# Side-chain swaps in a minibinder against an Arcanobacterium YdhG-like protein

The binder covers a patch of β-strands and the surrounding loops on its target, a YdhG-like domain-containing protein from Arcanobacterium.

Target sequence: MRIGPACSFGKPITVQQFLRRLPHTIASDATELAHIFREVTGHEPIMWGPAIVGYGETKPGVKPDCLCDGLEVGFAVRPNRIFLYLRRYTSYYEEFATRLGNVHCGRTCISFASLADVDRAVLRELLAFAWHE

Starting 75-residue minibinder: SPYEIPLSEEGVRAFLERFKREAEEAKKRGEAQEFYRWYASQYLSNLERLDEVGDMELYDLARKLFREKARELFN

Here is the predicted structure of the unmutated complex.
Amino acid sequence: MRIGPACSFGKPITVQQFLRRLPHTIASDATELAHIFREVTGHEPIMWGPAIVGYGETKPGVKPDCLCDGLEVGFAVRPNRIFLYLRRYTSYYEEFATRLGNVHCGRTCISFASLADVDRAVLRELLAFAWHE
Amino acid sequence: SPYEIPLSEEGVRAFLERFKREAEEAKKRGEAQEFYRWYASQYLSNLERLDEVGDMELYDLARKLFREKARELFN
């Protein structure tokens, strides 16, 4: 397995510009998810690179238990999946993950193909728990 | 791809050293915060791929080295 940069560094765009550039069905999911995160966190989103929508910010290494250096919580929009970036390993959120719907739990990320597969009430509970911990 | 690096301790360190020069250029342009956010996004994007393939040994190595380098570049 090999690694390399996903993209070169470039001037950031706004979250609204990002959402407008997405394919229509993915844009609908990403827009709704951005509103849910905003409502739970009370923060306006910012772009972290080309595809990560982040909420909150801390300095590098200040929170050694936080998986998402820099941003507090957020999500990535990929061609076929949305990835949730929460503060802890996914085992910490197991209670919510089992009720969340048709999702995949890796070690660090909960992901899903469509927001239609996700229980919105459970998602809000999860995000509130992750944000306030 | 000829710019990709084998996933090993040496390969991860070489990958992270590449950003040192780019970080200095961004600082000269007054874009250090924007570069840091981009840098963090590259780390997270690589962790998504490693997480999906389930290679926990390489995941733990990459995470450790990423955090060490981030502190070095942005403290």

Binder helix 2 crosses target strand residues W48, I52, F83 and Y85, helix 3 meets the loops bearing target D69 and R107, and the binder's opening loop lies along the target's N-terminus. All structures and outcomes here come from computation, not from laboratory measurement.

## 1. Y3Q+E48I

The Y3Q+E48I variant is predicted to bind about as tightly as the starting design, which remains the running best. Isoleucine gives up a salt bridge to target R78 and a hydrogen bond to Y85 but still rests against both and F83, so nonpolar contact may compensate. Binder Q3 only grazes target P5.

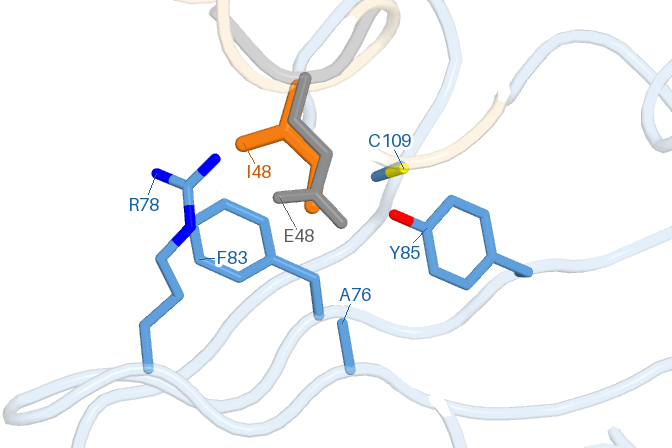
E48I is shown with the old side chain in gray, the new one in orange and target residues, including R78, F83 and Y85, in blue. Dashes in these pictures mark polar contacts in a single prediction; the description keeps to bonds found in a majority of the models.

## 2. N46Q

Variant N46Q gives roughly unchanged predicted affinity and is set aside. The longer amide reaches target I3, which asparagine only brushes, while binder V53 loses target M1.

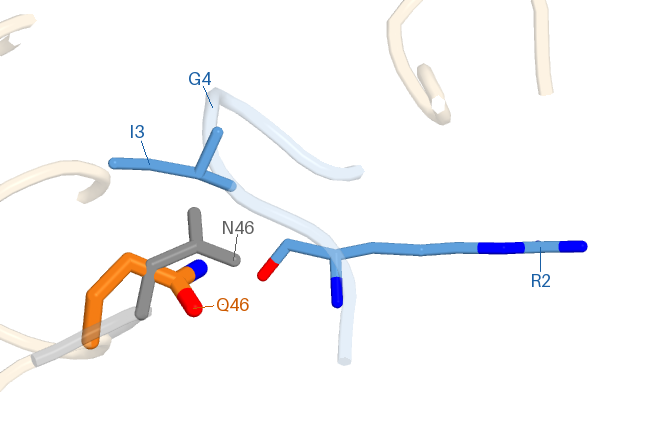
N46Q is shown with target R2, I3 and G4.

## 3. R37W+S45E

Introduced into the running best, R37W+S45E loosens predicted binding and is dropped. Tryptophan keeps contact with target I46 and W48 but cannot replace arginine's salt bridge to E57. Binder E45 gains a salt bridge to target R78, and the opening loop loses backbone hydrogen bonds. The missing E57 pairing is a plausible cost, although neither swap is tested alone.

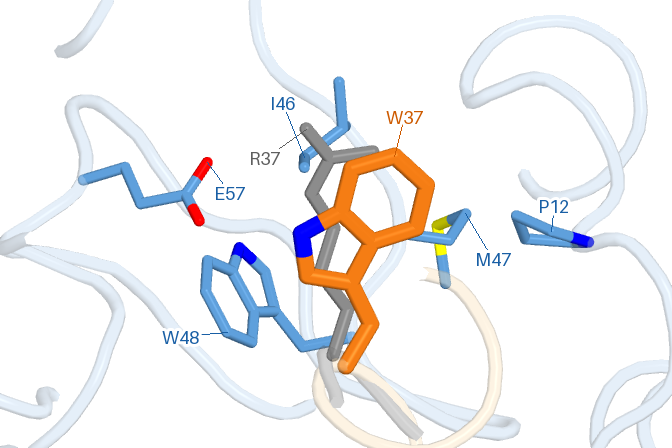
R37W is shown with target I46, W48 and E57.

## 4. S1P

The S1P variant is expected to bind about as well as the running best and is not kept. Neither residue holds a steady target contact. Binder I5 and L7 lose their backbone hydrogen bonds to the target's N-terminus, suggesting that this pairing contributes little.

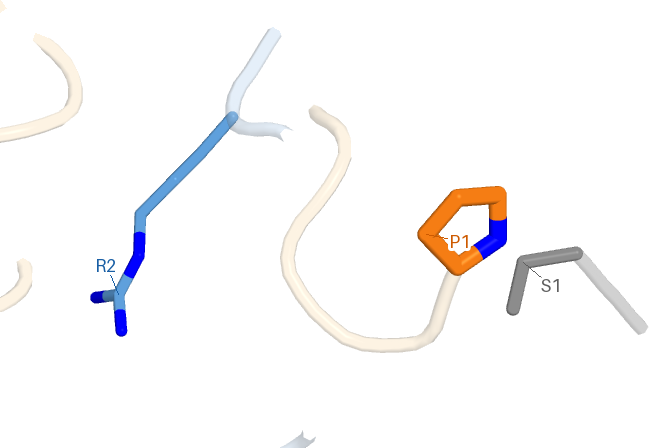
S1P is shown with target R2.

## 5. R63W

R63W seems to leave computed affinity intact and is not adopted. On helix 3, tryptophan lies against target D69 instead of L67. Elsewhere, gained and lost contacts may balance.

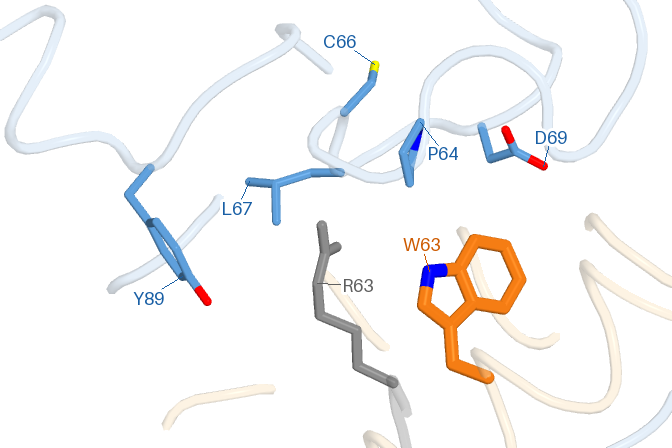
R63W is shown with target L67 and D69.

## 6. R63Y

The modelled R63Y complex is about as tight as that of the running best, which stands. Tyrosine hydrogen-bonds to the backbone of target L67, while binder R67 loses its bond to target C66, apparently an even exchange.

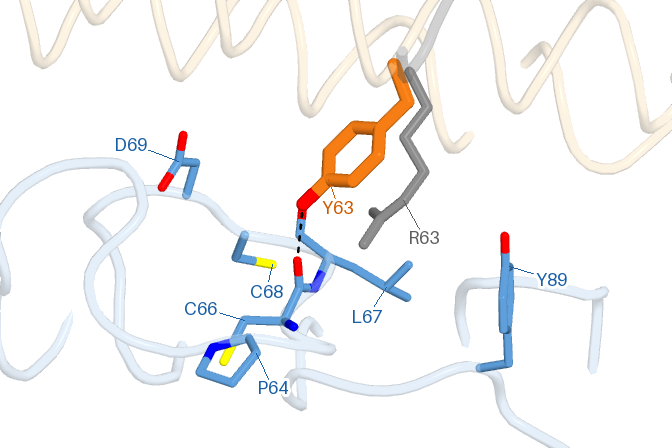
R63Y is shown with target C66 and L67.

## 7. R49Q+A70F

Variant R49Q+A70F yields near parity in predicted affinity and is set aside. Binder position 49 only skims the target with either residue. Phenylalanine loses alanine's contact with target P60, but binder R67 now meets that proline.

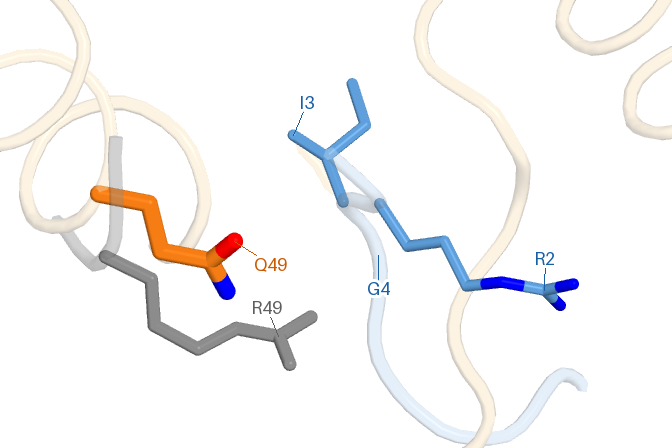
R49Q is shown with target R2, I3 and G4.

## 8. S41G

Built into the running best, S41G tightens predicted binding and is carried forward. Serine sits against target W48, whereas glycine lightly touches W48, G49 and I52. Binder R37 gains a backbone-to-backbone hydrogen bond with target G49, and binder Y36 bonds to the backbone of target D69. Glycine usually destabilizes a helix, but removing the side chain here may let helix 2 settle closer to the target.

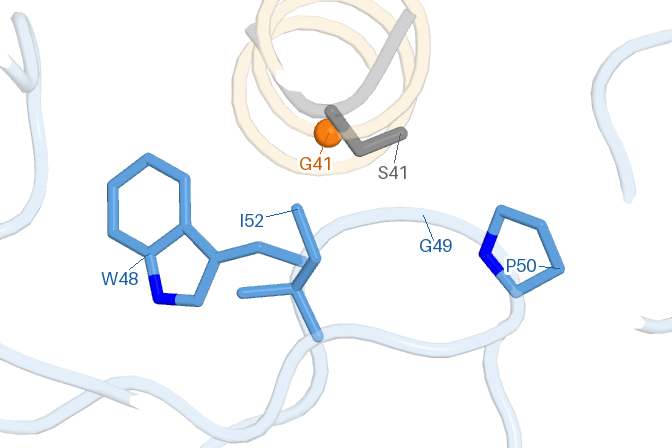
S41G is shown with target W48, G49 and I52.

## 9. Y3N

The Y3N variant is expected to bind less tightly than the running best and is dropped. In the opening loop, tyrosine brushes target F9 and asparagine brushes A6. Such faint contacts do not explain the loss.

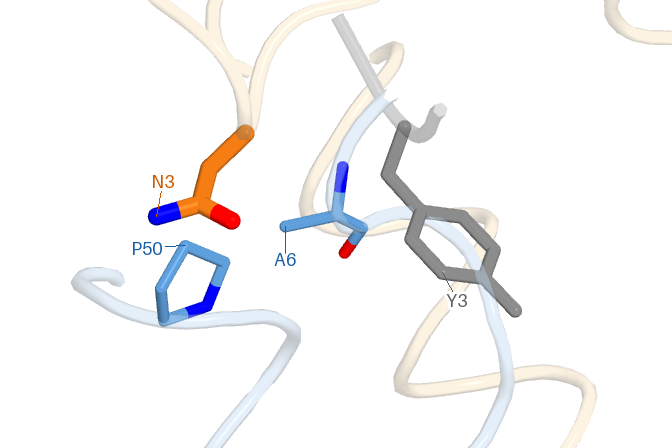
Y3N is shown with target A6 and P50, with the old binder laid onto the new pose.

## 10. F35V+W38F

F35V+W38F appears to preserve predicted affinity and is not retained. Both smaller side chains on helix 2 still meet target F9, and phenylalanine also reaches S8. Continued nonpolar cover of this loop may suffice.

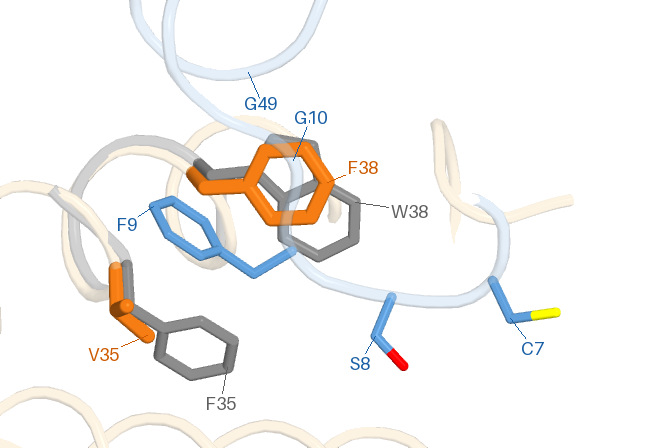
F35V+W38F is shown with target S8 and F9.

## 11. L44N+M56E

The L44N+M56E variant is modelled as binding about as tightly as the running best, which is unchanged. Asparagine loses leucine's contact with target I52 but keeps C68 and Y85, and glutamate stays against target R107. A new salt bridge from binder E52 to target R78 may offset the reduced nonpolar contact.

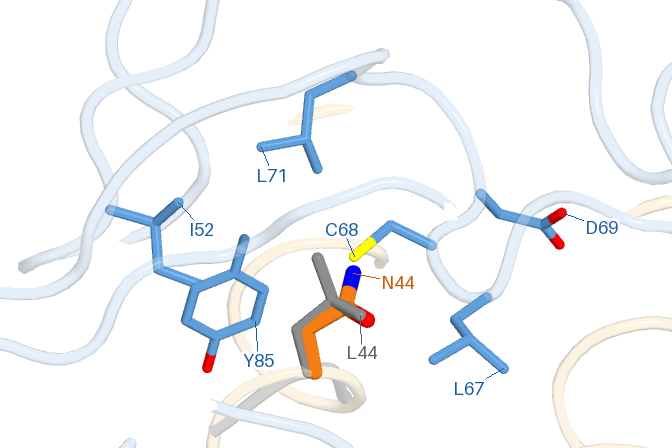
L44N is shown with target I52, C68 and Y85.

## 12. Y36L

Variant Y36L shows little change in predicted affinity and is not kept. Tyrosine contacts target W48, P60 and G70 and bonds to the D69 backbone, whereas leucine makes no lasting contact. Binder R63 gains a salt bridge to target D69, which may compensate.

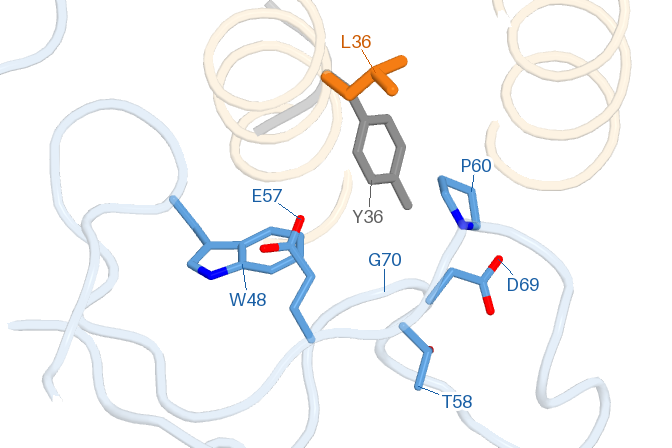
Y36L is shown with target W48, P60 and D69.

## 13. Y3N+R63H

Added to the running best, Y3N+R63H roughly preserves computed binding and is not adopted. Histidine hydrogen-bonds to target Y89 and the L67 backbone, replacing arginine's bond to C66, and asparagine meets target P5. Because Y3N alone is unfavorable in this background, R63H may be making up for it.

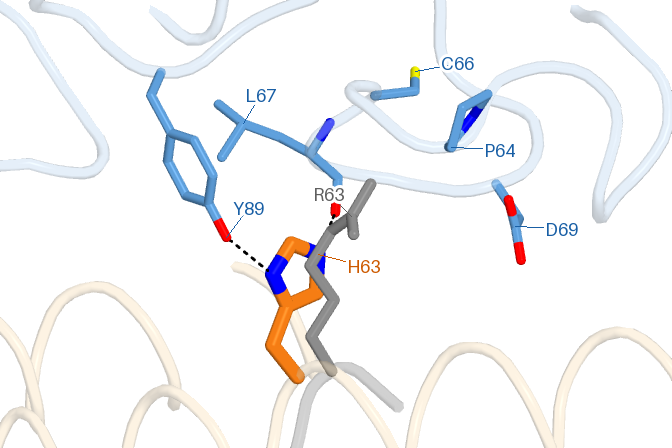
R63H is shown with target C66, L67 and Y89.

## 14. Q33Y+E48V

The Q33Y+E48V variant is expected to bind more tightly than the running best and replaces it. At binder position 33, a hydrogen bond to target E57 gives way to tyrosine lying against K59. Valine surrenders glutamate's polar bonds to target R78 and Y85 and nestles among F83, Y85 and T108. Binder I5, F15 and R18 also engage target A6.

A compact nonpolar group plausibly suits the aromatic patch. However, the swaps arrive together, and the similar E48I brings no gain alongside Y3Q, so neither can take the credit.

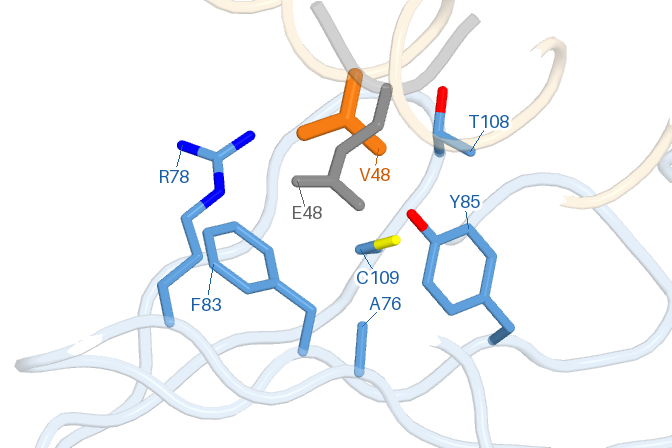
E48V is shown with target R78, F83, Y85 and T108.

## 15. Q42M

Q42M seems to leave modelled affinity intact and is set aside. Methionine loses glutamine's hydrogen bond to the backbone of target C7 and touches P5 instead of P50, so that bond appears dispensable.

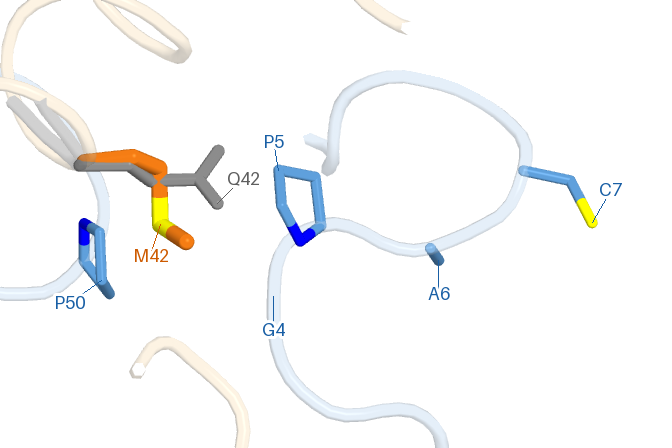
Q42M is shown with target P5, C7 and P50.

## 16. Y59H+R63A

The Y59H+R63A complex is predicted to be about as tight as that of the running best, which stands. Alanine drops arginine's hydrogen bonds to target C66 and Y89. Histidine loses tyrosine's bond to target T108 but stays against Y89 and R107 and bonds to Y89, perhaps taking over part of arginine's role.

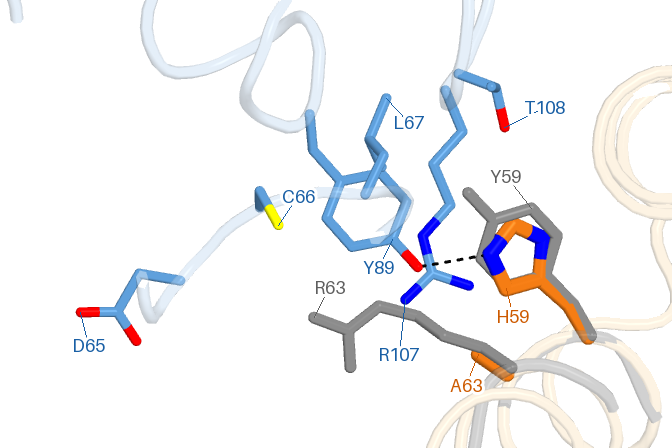
Y59H+R63A is shown with target C66, Y89, R107 and T108.

## 17. W38F+R63K

Variant W38F+R63K gives approximate parity in predicted affinity and is not kept. Phenylalanine cannot donate tryptophan's hydrogen bonds to the backbone of target C7 and S8, and it loses G49 and P50, but its ring still covers S8 and F9. Lysine retains arginine's charge and its bond to target Y89.

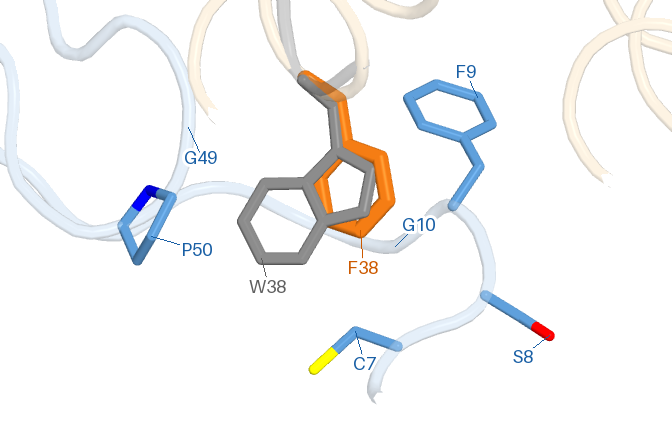
W38F is shown with target C7, S8, F9 and P50.

## 18. E4V+L47F

Placed in the running best, E4V+L47F greatly loosens predicted binding and is dropped. Valine loses only glancing contacts with the target's N-terminal loop. Binder L47 scarcely reaches target T108, whereas phenylalanine presses against L67, Y85 and T108. The larger ring may disturb the seating of helix 2, though its effect is not isolated.

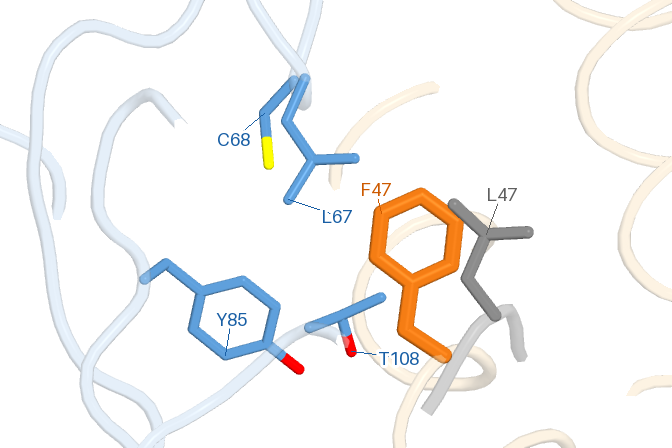
L47F is shown with target L67, Y85 and T108.

## 19. W38L

W38L seems to diminish predicted affinity and is rejected. Leucine touches target F9 and P12 but loses the backbone hydrogen bonds and the contacts with S8, G49 and P50. Phenylalanine also lacks those bonds yet is tolerated in both paired variants, which suggests that an aromatic face across target S8 and F9 matters more.

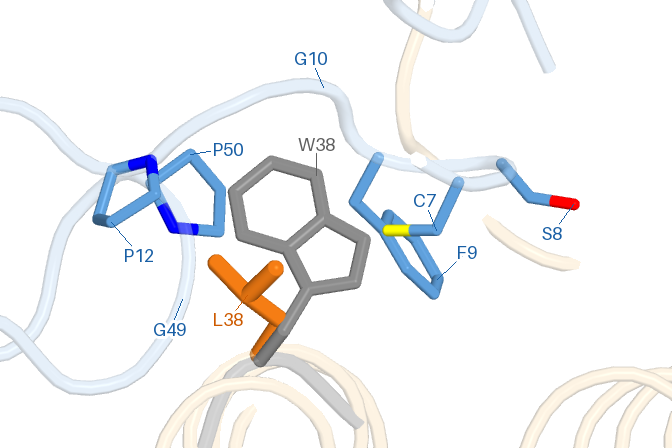
W38L is shown with target S8, F9 and P12.

## The best design and what the target favors

The best design is variant 14, which carries Q33Y+S41G+E48V and is predicted to bind far more tightly than the start, with a confidently modelled interface.

Final sequence: SPYEIPLSEEGVRAFLERFKREAEEAKKRGEAYEFYRWYAGQYLSNLVRLDEVGDMELYDLARKLFREKARELFN

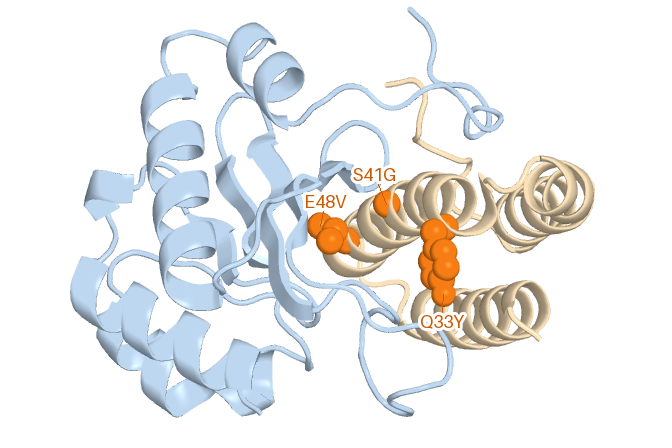
The final complex is shown with the target in pale blue, the binder in pale orange and the side chains that differ from the start as orange spheres.

The predictions favor a helix 2 that lies close against target W48 and G49, with glycine at binder position 41 and an aromatic ring at position 38 beside target S8 and F9. They also favor binder Y33 and V48 as a pair, facing target K59 and the F83 and Y85 patch respectively. Binder R37, which pairs with target E57, appears worth keeping. Binder D51 hydrogen-bonds to the backbone of target R107 and T108, although no variant tests it.

Binder position 63 accepts varied side chains, and positions 36 and 42 tolerate the nonpolar replacements tried, without predicted gain. The predictions argue against leucine at binder position 38, Y3N on its own, R37W+S45E and, most strongly, E4V+L47F, where added bulk makes more local contact yet accompanies much weaker predicted binding.